The binder covers a surface on a nucleotide-binding protein of the UspA family where an exposed strand near the C-terminus lies beside one face of a helix. The fourth strand of this 92-residue minibinder pairs with the target strand, its first helix rests against the target helix, and its second helix covers a neighbouring patch of aromatic and proline side chains. All structures and binding effects described here are computed, and however plausible, none has been measured.

Target sequence: MYSDVLMPTDGSRSANGALRHVIEIASQWDATLHVLYVVDTRLARSGPLLETLRDEGRRAVRDVEVAGTQAGLTVVTEVTEGTPHEVILDYASGHGVDMIVMGTHGRTGLDRVVIGSVAERVVRQSPVPVLTVRFREP

Starting binder: EEEEEEPKETLHATDKGDEEALRILVEYLKRFGKRMGLKPISIKARSAKVPGKGGDRVEVRGLFRSPDGELYEITMTAEAEVAKEFREEIQQ

This is the structural model for those sequences.
């Protein structure tokens, strides 16, 4: 019996490829959906780039929140700064997350960011089940 | 021309406890894929010992096709004992 599901995103289309999947899983358990955007401080610590990432984070979690609430879910959103895989694992531990769901490749193939590296580290270190979704553009 | 109704499944377990965990996750993933409207094509399931731990890790990797012909690779990983908790999800 699971009550909390985490969907991490870094704002890329690859990370959001799991949206339908996480909604189905959370609905199956009537679980709270946690949407977490990580502002990667290895890329920016201040200035216009950091603000751009923060703005993308707010938009990204809002888009998922809209979809989740339309599906009848309780959704919690957060934008946190740090190293992505560390923030994801710390969030899961601190909020009693029962399962992590991640997308690793986008539908369009335009998201060439190293999403797989973050997902691989999360999979290797997570104490809870991790489901990853990868799909290919036609 | 070959067409299969059931997915190709391969399973490599290090012991009987892991085999049970893998079979539970395989069934869960197949049901999950069907609820998503996806047709399972192949499922590969394996386990491995984790040094210094009392439990093994299990991995189930499924290849699925949508009605539109798109391919999805969906993978679940978990500790074997946690994977067995999914039994309740496949008995309904």
């Amino acid at each position: 019996m699971y009550s909390d599901v985490l969907m991490p995103t870094d704002g890329s289309r690859s990370a959001n490829g799991a949206l339908r999947h996480v909604i189905e899983i959370a609905s199956q358990w009537d679980a709270t959906l946690h949407v977490l955007y990580v502002v990667d401080t290895r890329l920016a610590r201040s200035g216009p780039l950091l603000e751009t990432l923060r703005d993308e984070g707010r938009r990204a979690v809002r888009d998922v929140e809209v979809a989740g609430t339309q599906a009848g879910l309780t959704v919690v959103t957060e934008v946190t700064e740090g190293t992505p895989h560390e923030v994801i694992l710390d969030y899961a531990s601190g909020h009693g997350v029962d399962m992590i769901v991640m997308g690793t490749h986008g539908r369009t193939g335009l998201d060439r960011v190293v999403i797989g590296s973050v997902a691989e580290r999360v999979v290797r270190q997570s104490p809870v089940p991790v489901l990853t979704v990868r799909f290919r553009e036609p | 021309e070959e067409e299969e109704e059931e997915p190709k499944e391969t399973l490599h377990a290090t012991d009987k406890g892991d085999e049970e965990a893998l079979r539970i996750l395989v069934e869960y993933l197949k049901r999950f894929g069907k609820r998503m409207g996806l047709k399972p094509i192949s499922i590969k399931a394996r386990s491995a010992k984790v040094p210094g731990k009392g439990g093994d890790r299990v991995e189930v990797r499924g290849l699925f096709r949508s009605p539109d012909g798109e391919l999805y690779e969906i993978t679940m990983t978990a500790e074997a004992e946690v994977a067995k908790e999914f039994r309740e999800e496949i008995q309904q």

Each variant is made from the template, the best design up to that point. All mutations are in the binder.

## Variant 1

Thr75 to Leu and Met76 to Trp, both in the fourth strand, have a strongly negative predicted effect. In the template, Thr75 pairs with the backbone of target Thr132 and Met76 rests on target Leu131. The variant cannot be placed reliably on the target. Tryptophan may be too bulky here, but neither mutation is tested alone.

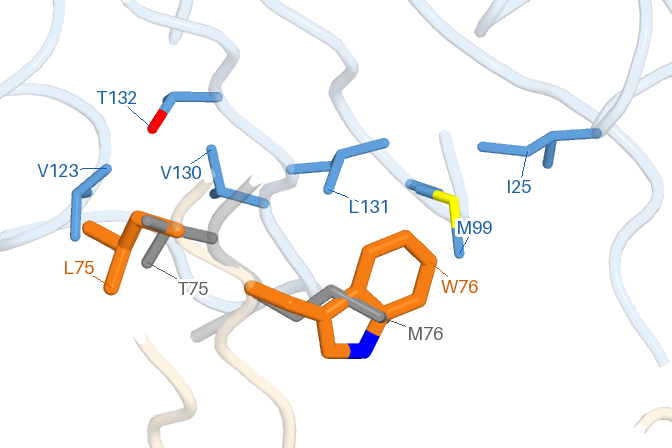
Thr75 to Leu and Met76 to Trp near target Leu131 and Thr132, with old side chains gray, new ones orange and target residues blue. Dashes in these pictures mark polar contacts in a single prediction; some don't hold up in repeat predictions, and the text doesn't count them.

## Variant 2

For Met36 to Phe, Glu70 to Leu and Thr75 to Ile, the predicted effect is strongly negative. In the first helix, Phe36 keeps target His21 and Glu24 but loses Arg20. Leu70 trades a salt bridge with target Arg107 for contact with Pro138, while Ile75 preserves the backbone pairing. Binder Tyr28, Phe32 and Met76 also lose contacts, suggesting a wider disturbance.

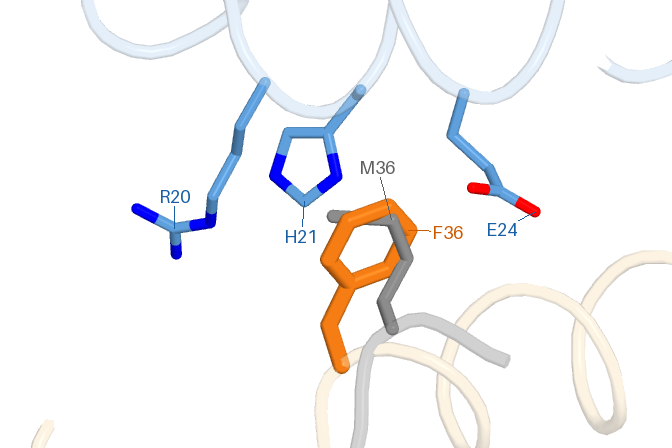
Met36 to Phe beside target Arg20, His21 and Glu24.

## Variant 3

Combining Met36 to Leu with Glu70 to Arg gives a negative predicted effect. Leu36 touches target His21 and Glu24 but no longer Arg20. The charge reversal at position 70 replaces the salt bridge to target Arg107 with packing against Phe135. Either loss could be responsible.

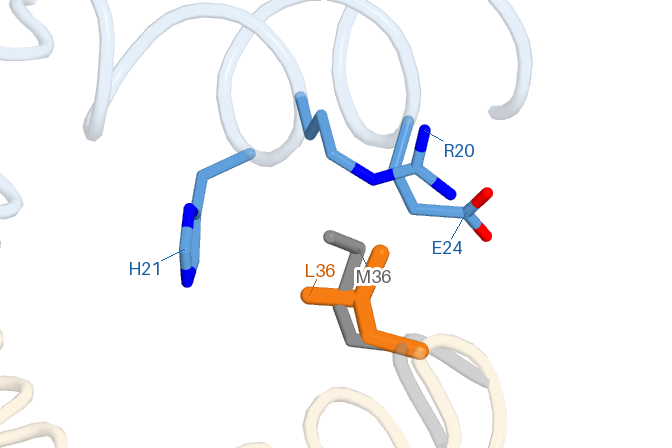
Met36 to Leu with target Arg20, His21 and Glu24.

## Variant 4

Arg35 to Val with Thr75 to Glu is strongly negative in its predicted effect. Arg35, in the first helix, forms a salt bridge with target Glu24 and a hydrogen bond with Gln28. Valine can make neither and only touches Gln28, and neighbouring binder Phe32 loses contacts too. Glu75 retains its backbone bond, so the visible losses centre on the helix.

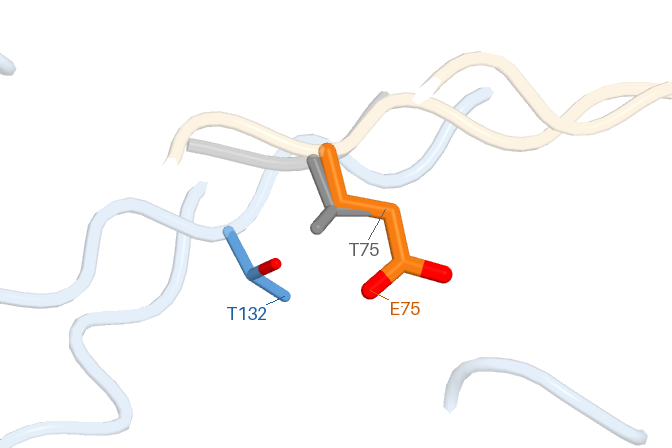
Thr75 to Glu opposite target Thr132.

## Variant 5

Tyr28 to Ser, Met36 to Trp and Thr77 to Val produce a large negative predicted effect. The short serine loses the hydrogen bond to target Gln28, whereas Val77 keeps threonine's contacts. Trp36 reaches further, to target Ile25 and Leu131, but binder Phe32 loses its packing against target His21, Glu24 and Ile25. The large indole may gain its contacts at its neighbour's expense.

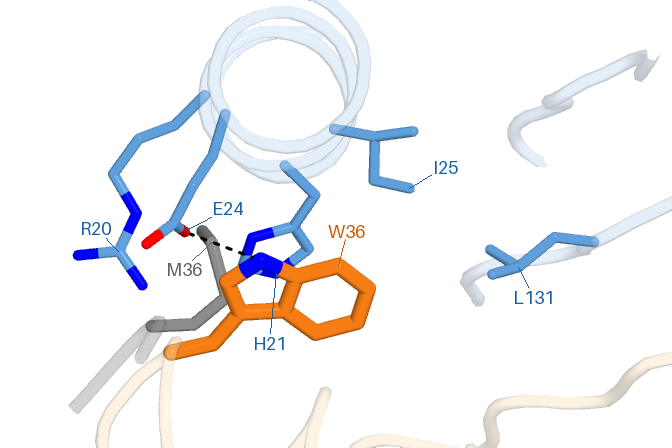
Met36 to Trp among target Arg20, His21, Glu24, Ile25 and Leu131.

## Variant 6

With Leu71 to Val and Glu73 to Thr, the predicted effect is negative. Val71 loses the backbone bond to target Arg136. Thr73 still pairs with target Arg134 but lacks the charge for a salt bridge. Although both new residues generally suit strands, this end of the pairing appears less well secured.

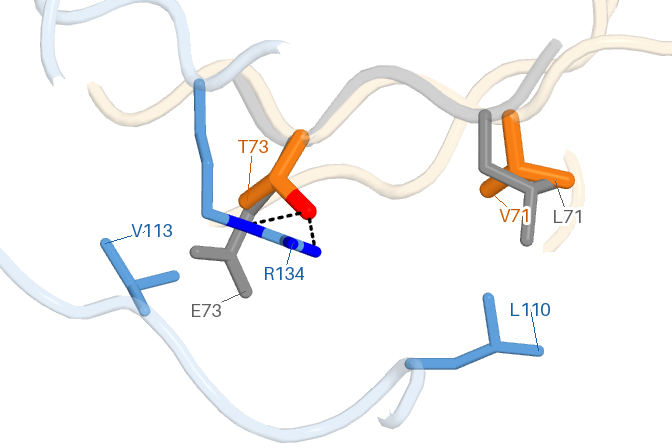
Leu71 to Val and Glu73 to Thr, shown with target Leu110, Val113 and Arg134.

## Variant 7

The predicted effect of Tyr28 to Phe, Phe32 to Val and Glu73 to Ser is negative. Lacking a hydroxyl, Phe28 gives up the bond to target Gln28 and lies against Trp29. Val32 touches target Leu131 instead of His21, Glu24 and Ile25, so less of the target helix is covered. Ser73 keeps the backbone bond to target Arg134 without the salt bridge.

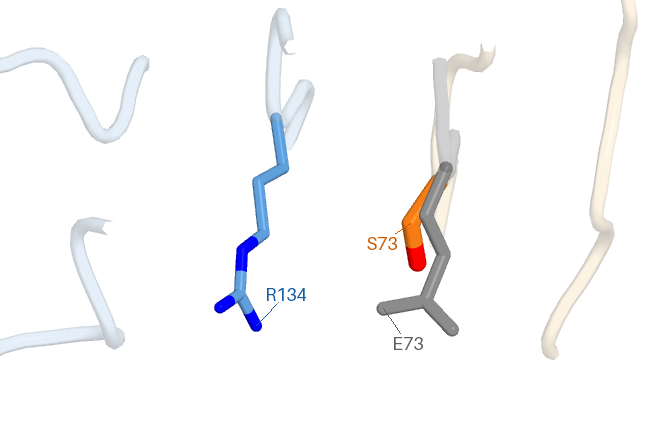
Glu73 to Ser opposite target Arg134.

## Variant 8

Arg57 to Lys and Met76 to Leu have a positive predicted effect, and both enter the template. From the third strand, Arg57 bonds to the backbone of target Val123, while lysine also reaches the backbones of Arg124 and Ser126. Its compact ammonium group plausibly suits the carbonyls exposed at the end of this target helix. Leu76 maintains the hydrophobic contact with target Leu131 and may also contribute.

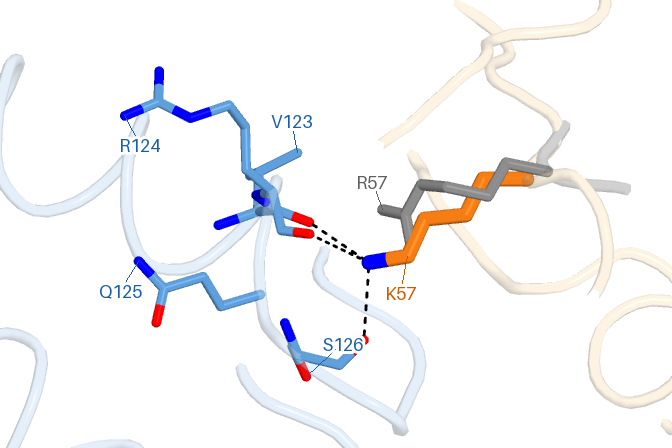
Arg57 to Lys beside target Val123, Arg124, Gln125 and Ser126.

## Variant 9

For Met36 to Leu, Lys49 to Pro and Tyr72 to Glu, the predicted effect is positive, and all three are carried forward. Glu72 keeps tyrosine's contact with target Phe135 and adds a hydrogen bond to His21, which binder Ile74 now touches too. Leu36 covers the same residues as methionine, this time including target Arg20. Position 49, in the second strand, has no stable target contact before or after. The gains around His21 are a likely explanation, though no mutation is isolated.

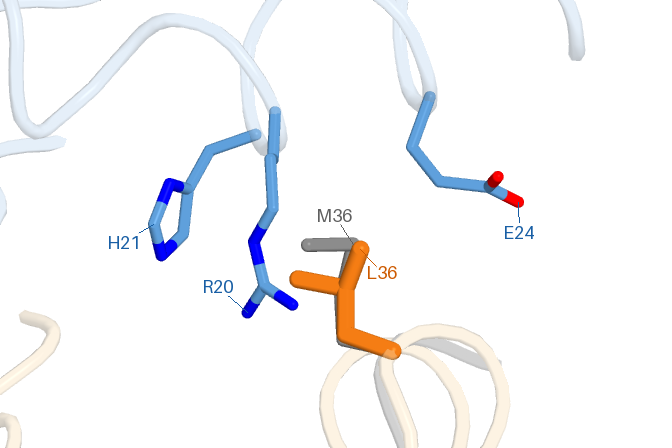
Met36 to Leu against target Arg20, His21 and Glu24.

## Variant 10

Glu72 to Ala, Leu76 to Gln and Glu85 to Asp bring a strongly negative predicted effect, and the binder sits differently. Ala72 touches target Val133 in place of His21 and Phe135, and the shorter Asp85 loses the bond to target Tyr2. Gln76 leaves target Leu131 for the loop from Pro127 to Pro129, consistent with a polar group being ill suited to its former hydrophobic site.

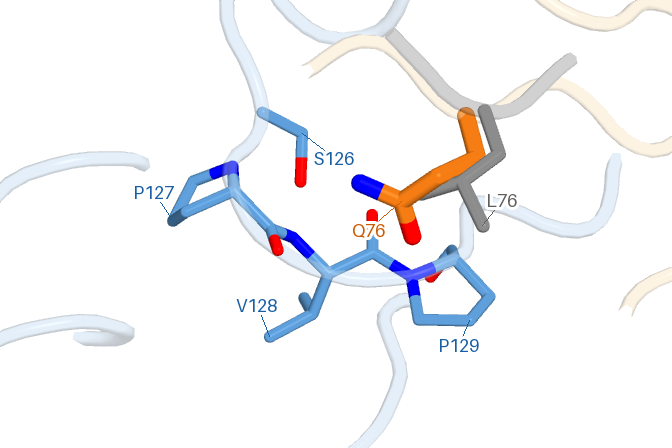
Leu76 to Gln near target Pro127, Val128 and Pro129, with the old binder overlaid on the new pose.

## Variant 11

Glu72 to Tyr, together with Glu79 to Gly, has a negative predicted effect. Tyrosine still lies against target Phe135, but binder positions 72 and 74 both lose target His21, supporting the interpretation of variant 9. Glu79 only grazes target Pro127, though glycine, which makes no lasting contact, could also loosen the strand.

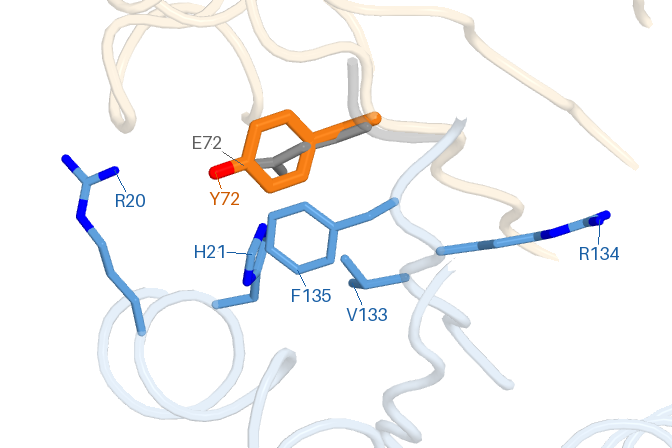
Glu72 to Tyr near target His21 and Phe135.

## Variant 12

With Phe32 to Leu and Glu89 to Leu, the predicted effect is roughly neutral. Leu32 retains target Glu24 and Ile25 but loses His21 and Leu131. In the second helix, Leu89 gives up hydrogen bonds to target Gln28 and Trp29 while packing against Trp29 and now Tyr2. The new hydrophobic contact may offset the losses. The template is unchanged.

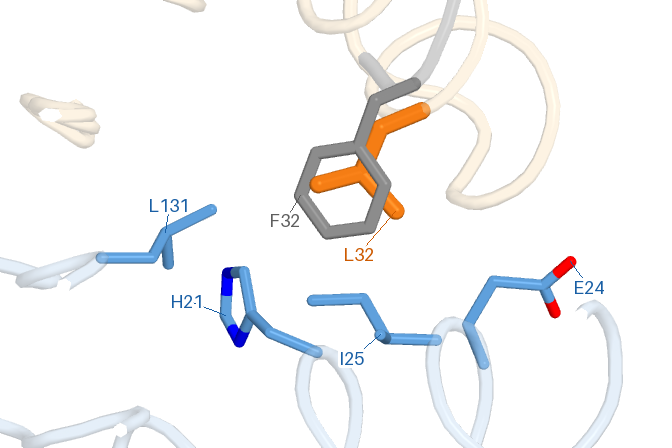
Phe32 to Leu among target His21, Glu24, Ile25 and Leu131.

## Variant 13

Ile74 to Lys, Thr75 to Gly and Val82 to Tyr yield a large negative predicted effect. Lys74 loses target Leu131 and bonds to His21, while binder Glu72 loses its own bond to that histidine. Gly75 still pairs with target Thr132, and Tyr82 stays on target Pro129. A charge at a hydrophobic site and a more flexible strand are both plausible costs.

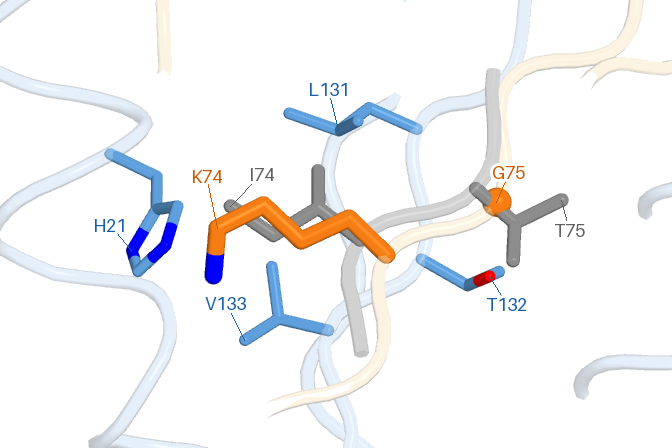
Ile74 to Lys and Thr75 to Gly with target His21, Leu131 and Thr132.

## Variant 14

The predicted effect of Leu71 to Val and Leu76 to Arg is strongly negative. The template's leucines contact target Arg136 and Leu131, respectively, but the variant has no dependable binding arrangement. A long, charged arginine probably fits poorly against Leu131, although Val71 also appears in the unfavorable variant 6.

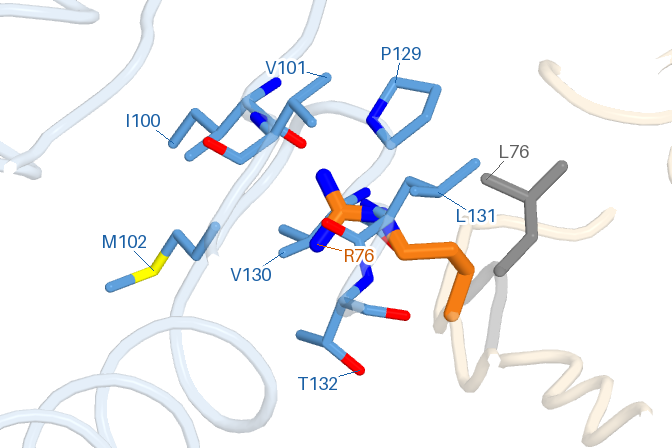
Leu76 to Arg near target Val130, Leu131 and Thr132, with the variant overlaid on the template's pose.

## Variant 15

Lys57 to Arg and Thr75 to Val have a negligible predicted effect, and neither is kept. Arg57 bonds only to the backbone of target Arg124, and Val75 preserves the pairing with target Thr132. The contacts do not explain why losing lysine's additional bonds costs so little. Valine may compensate, or Leu76 may account for much of the gain in variant 8.

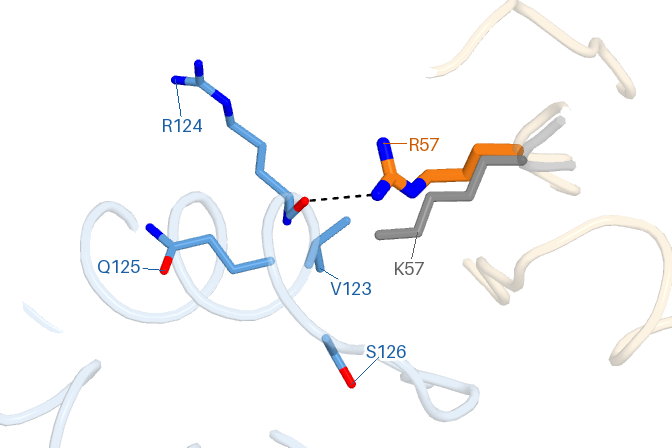
Lys57 to Arg beside target Val123, Arg124, Gln125 and Ser126.

## Variant 16

Together, Arg35 to Phe, Glu72 to Asn and Glu89 to Asp give a negative predicted effect. Phe35 touches target Glu24 without a salt bridge, and neither Phe35 nor Asp89 retains a hydrogen bond to target Gln28. Asn72 reproduces glutamate's contacts, so the lost polar links to the target helix are the likelier cause.

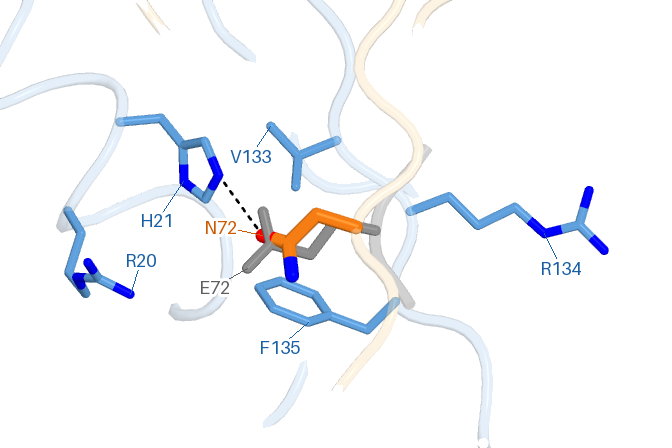
Glu72 to Asn near target His21 and Phe135.

## The final design

The best design is variant 9, predicted to bind better than the starting binder. It carries Met36 to Leu, Lys49 to Pro, Arg57 to Lys, Tyr72 to Glu and Met76 to Leu, and its interface is modelled with confidence.

Final binder: EEEEEEPKETLHATDKGDEEALRILVEYLKRFGKRLGLKPISIKARSAPVPGKGGDKVEVRGLFRSPDGELEEITLTAEAEVAKEFREEIQQ

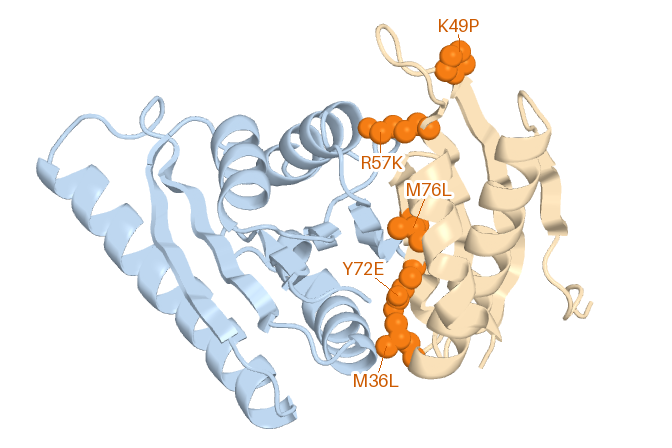
The final complex, with the target pale blue, the binder pale orange and side chains that differ from the start as orange spheres.

## What the predictions favor

Because mutations were always combined, preferences at single positions are inferences. The predictions favor a binder strand whose positions 71, 73, 75 and 77 pair with the backbones of target Arg136, Arg134, Thr132 and Val130. Between these, they favor medium-sized hydrophobic residues, Ile74 and Leu76, over target Leu131, and a side chain at 72 that can hydrogen-bond to target His21. A basic residue at binder position 57 meets the target backbone around Arg124.

Against the target helix, the favored binder has hydrophobic residues at 32 and 36, Arg35 paired with target Glu24, and hydrogen-bond partners for target Gln28. Binder Phe86 and its neighbours cover target Tyr2, Trp29 and Pro129. Leucines at 32 and 89 are tolerated together, as is Val75 alongside Arg57.

The predictions most clearly disfavor variants with a very bulky, polar or charged residue at binder position 76. They also argue against lysine at 74 combined with glycine at 75, aromatic residues at 36, valine at 71, and the loss of Arg35.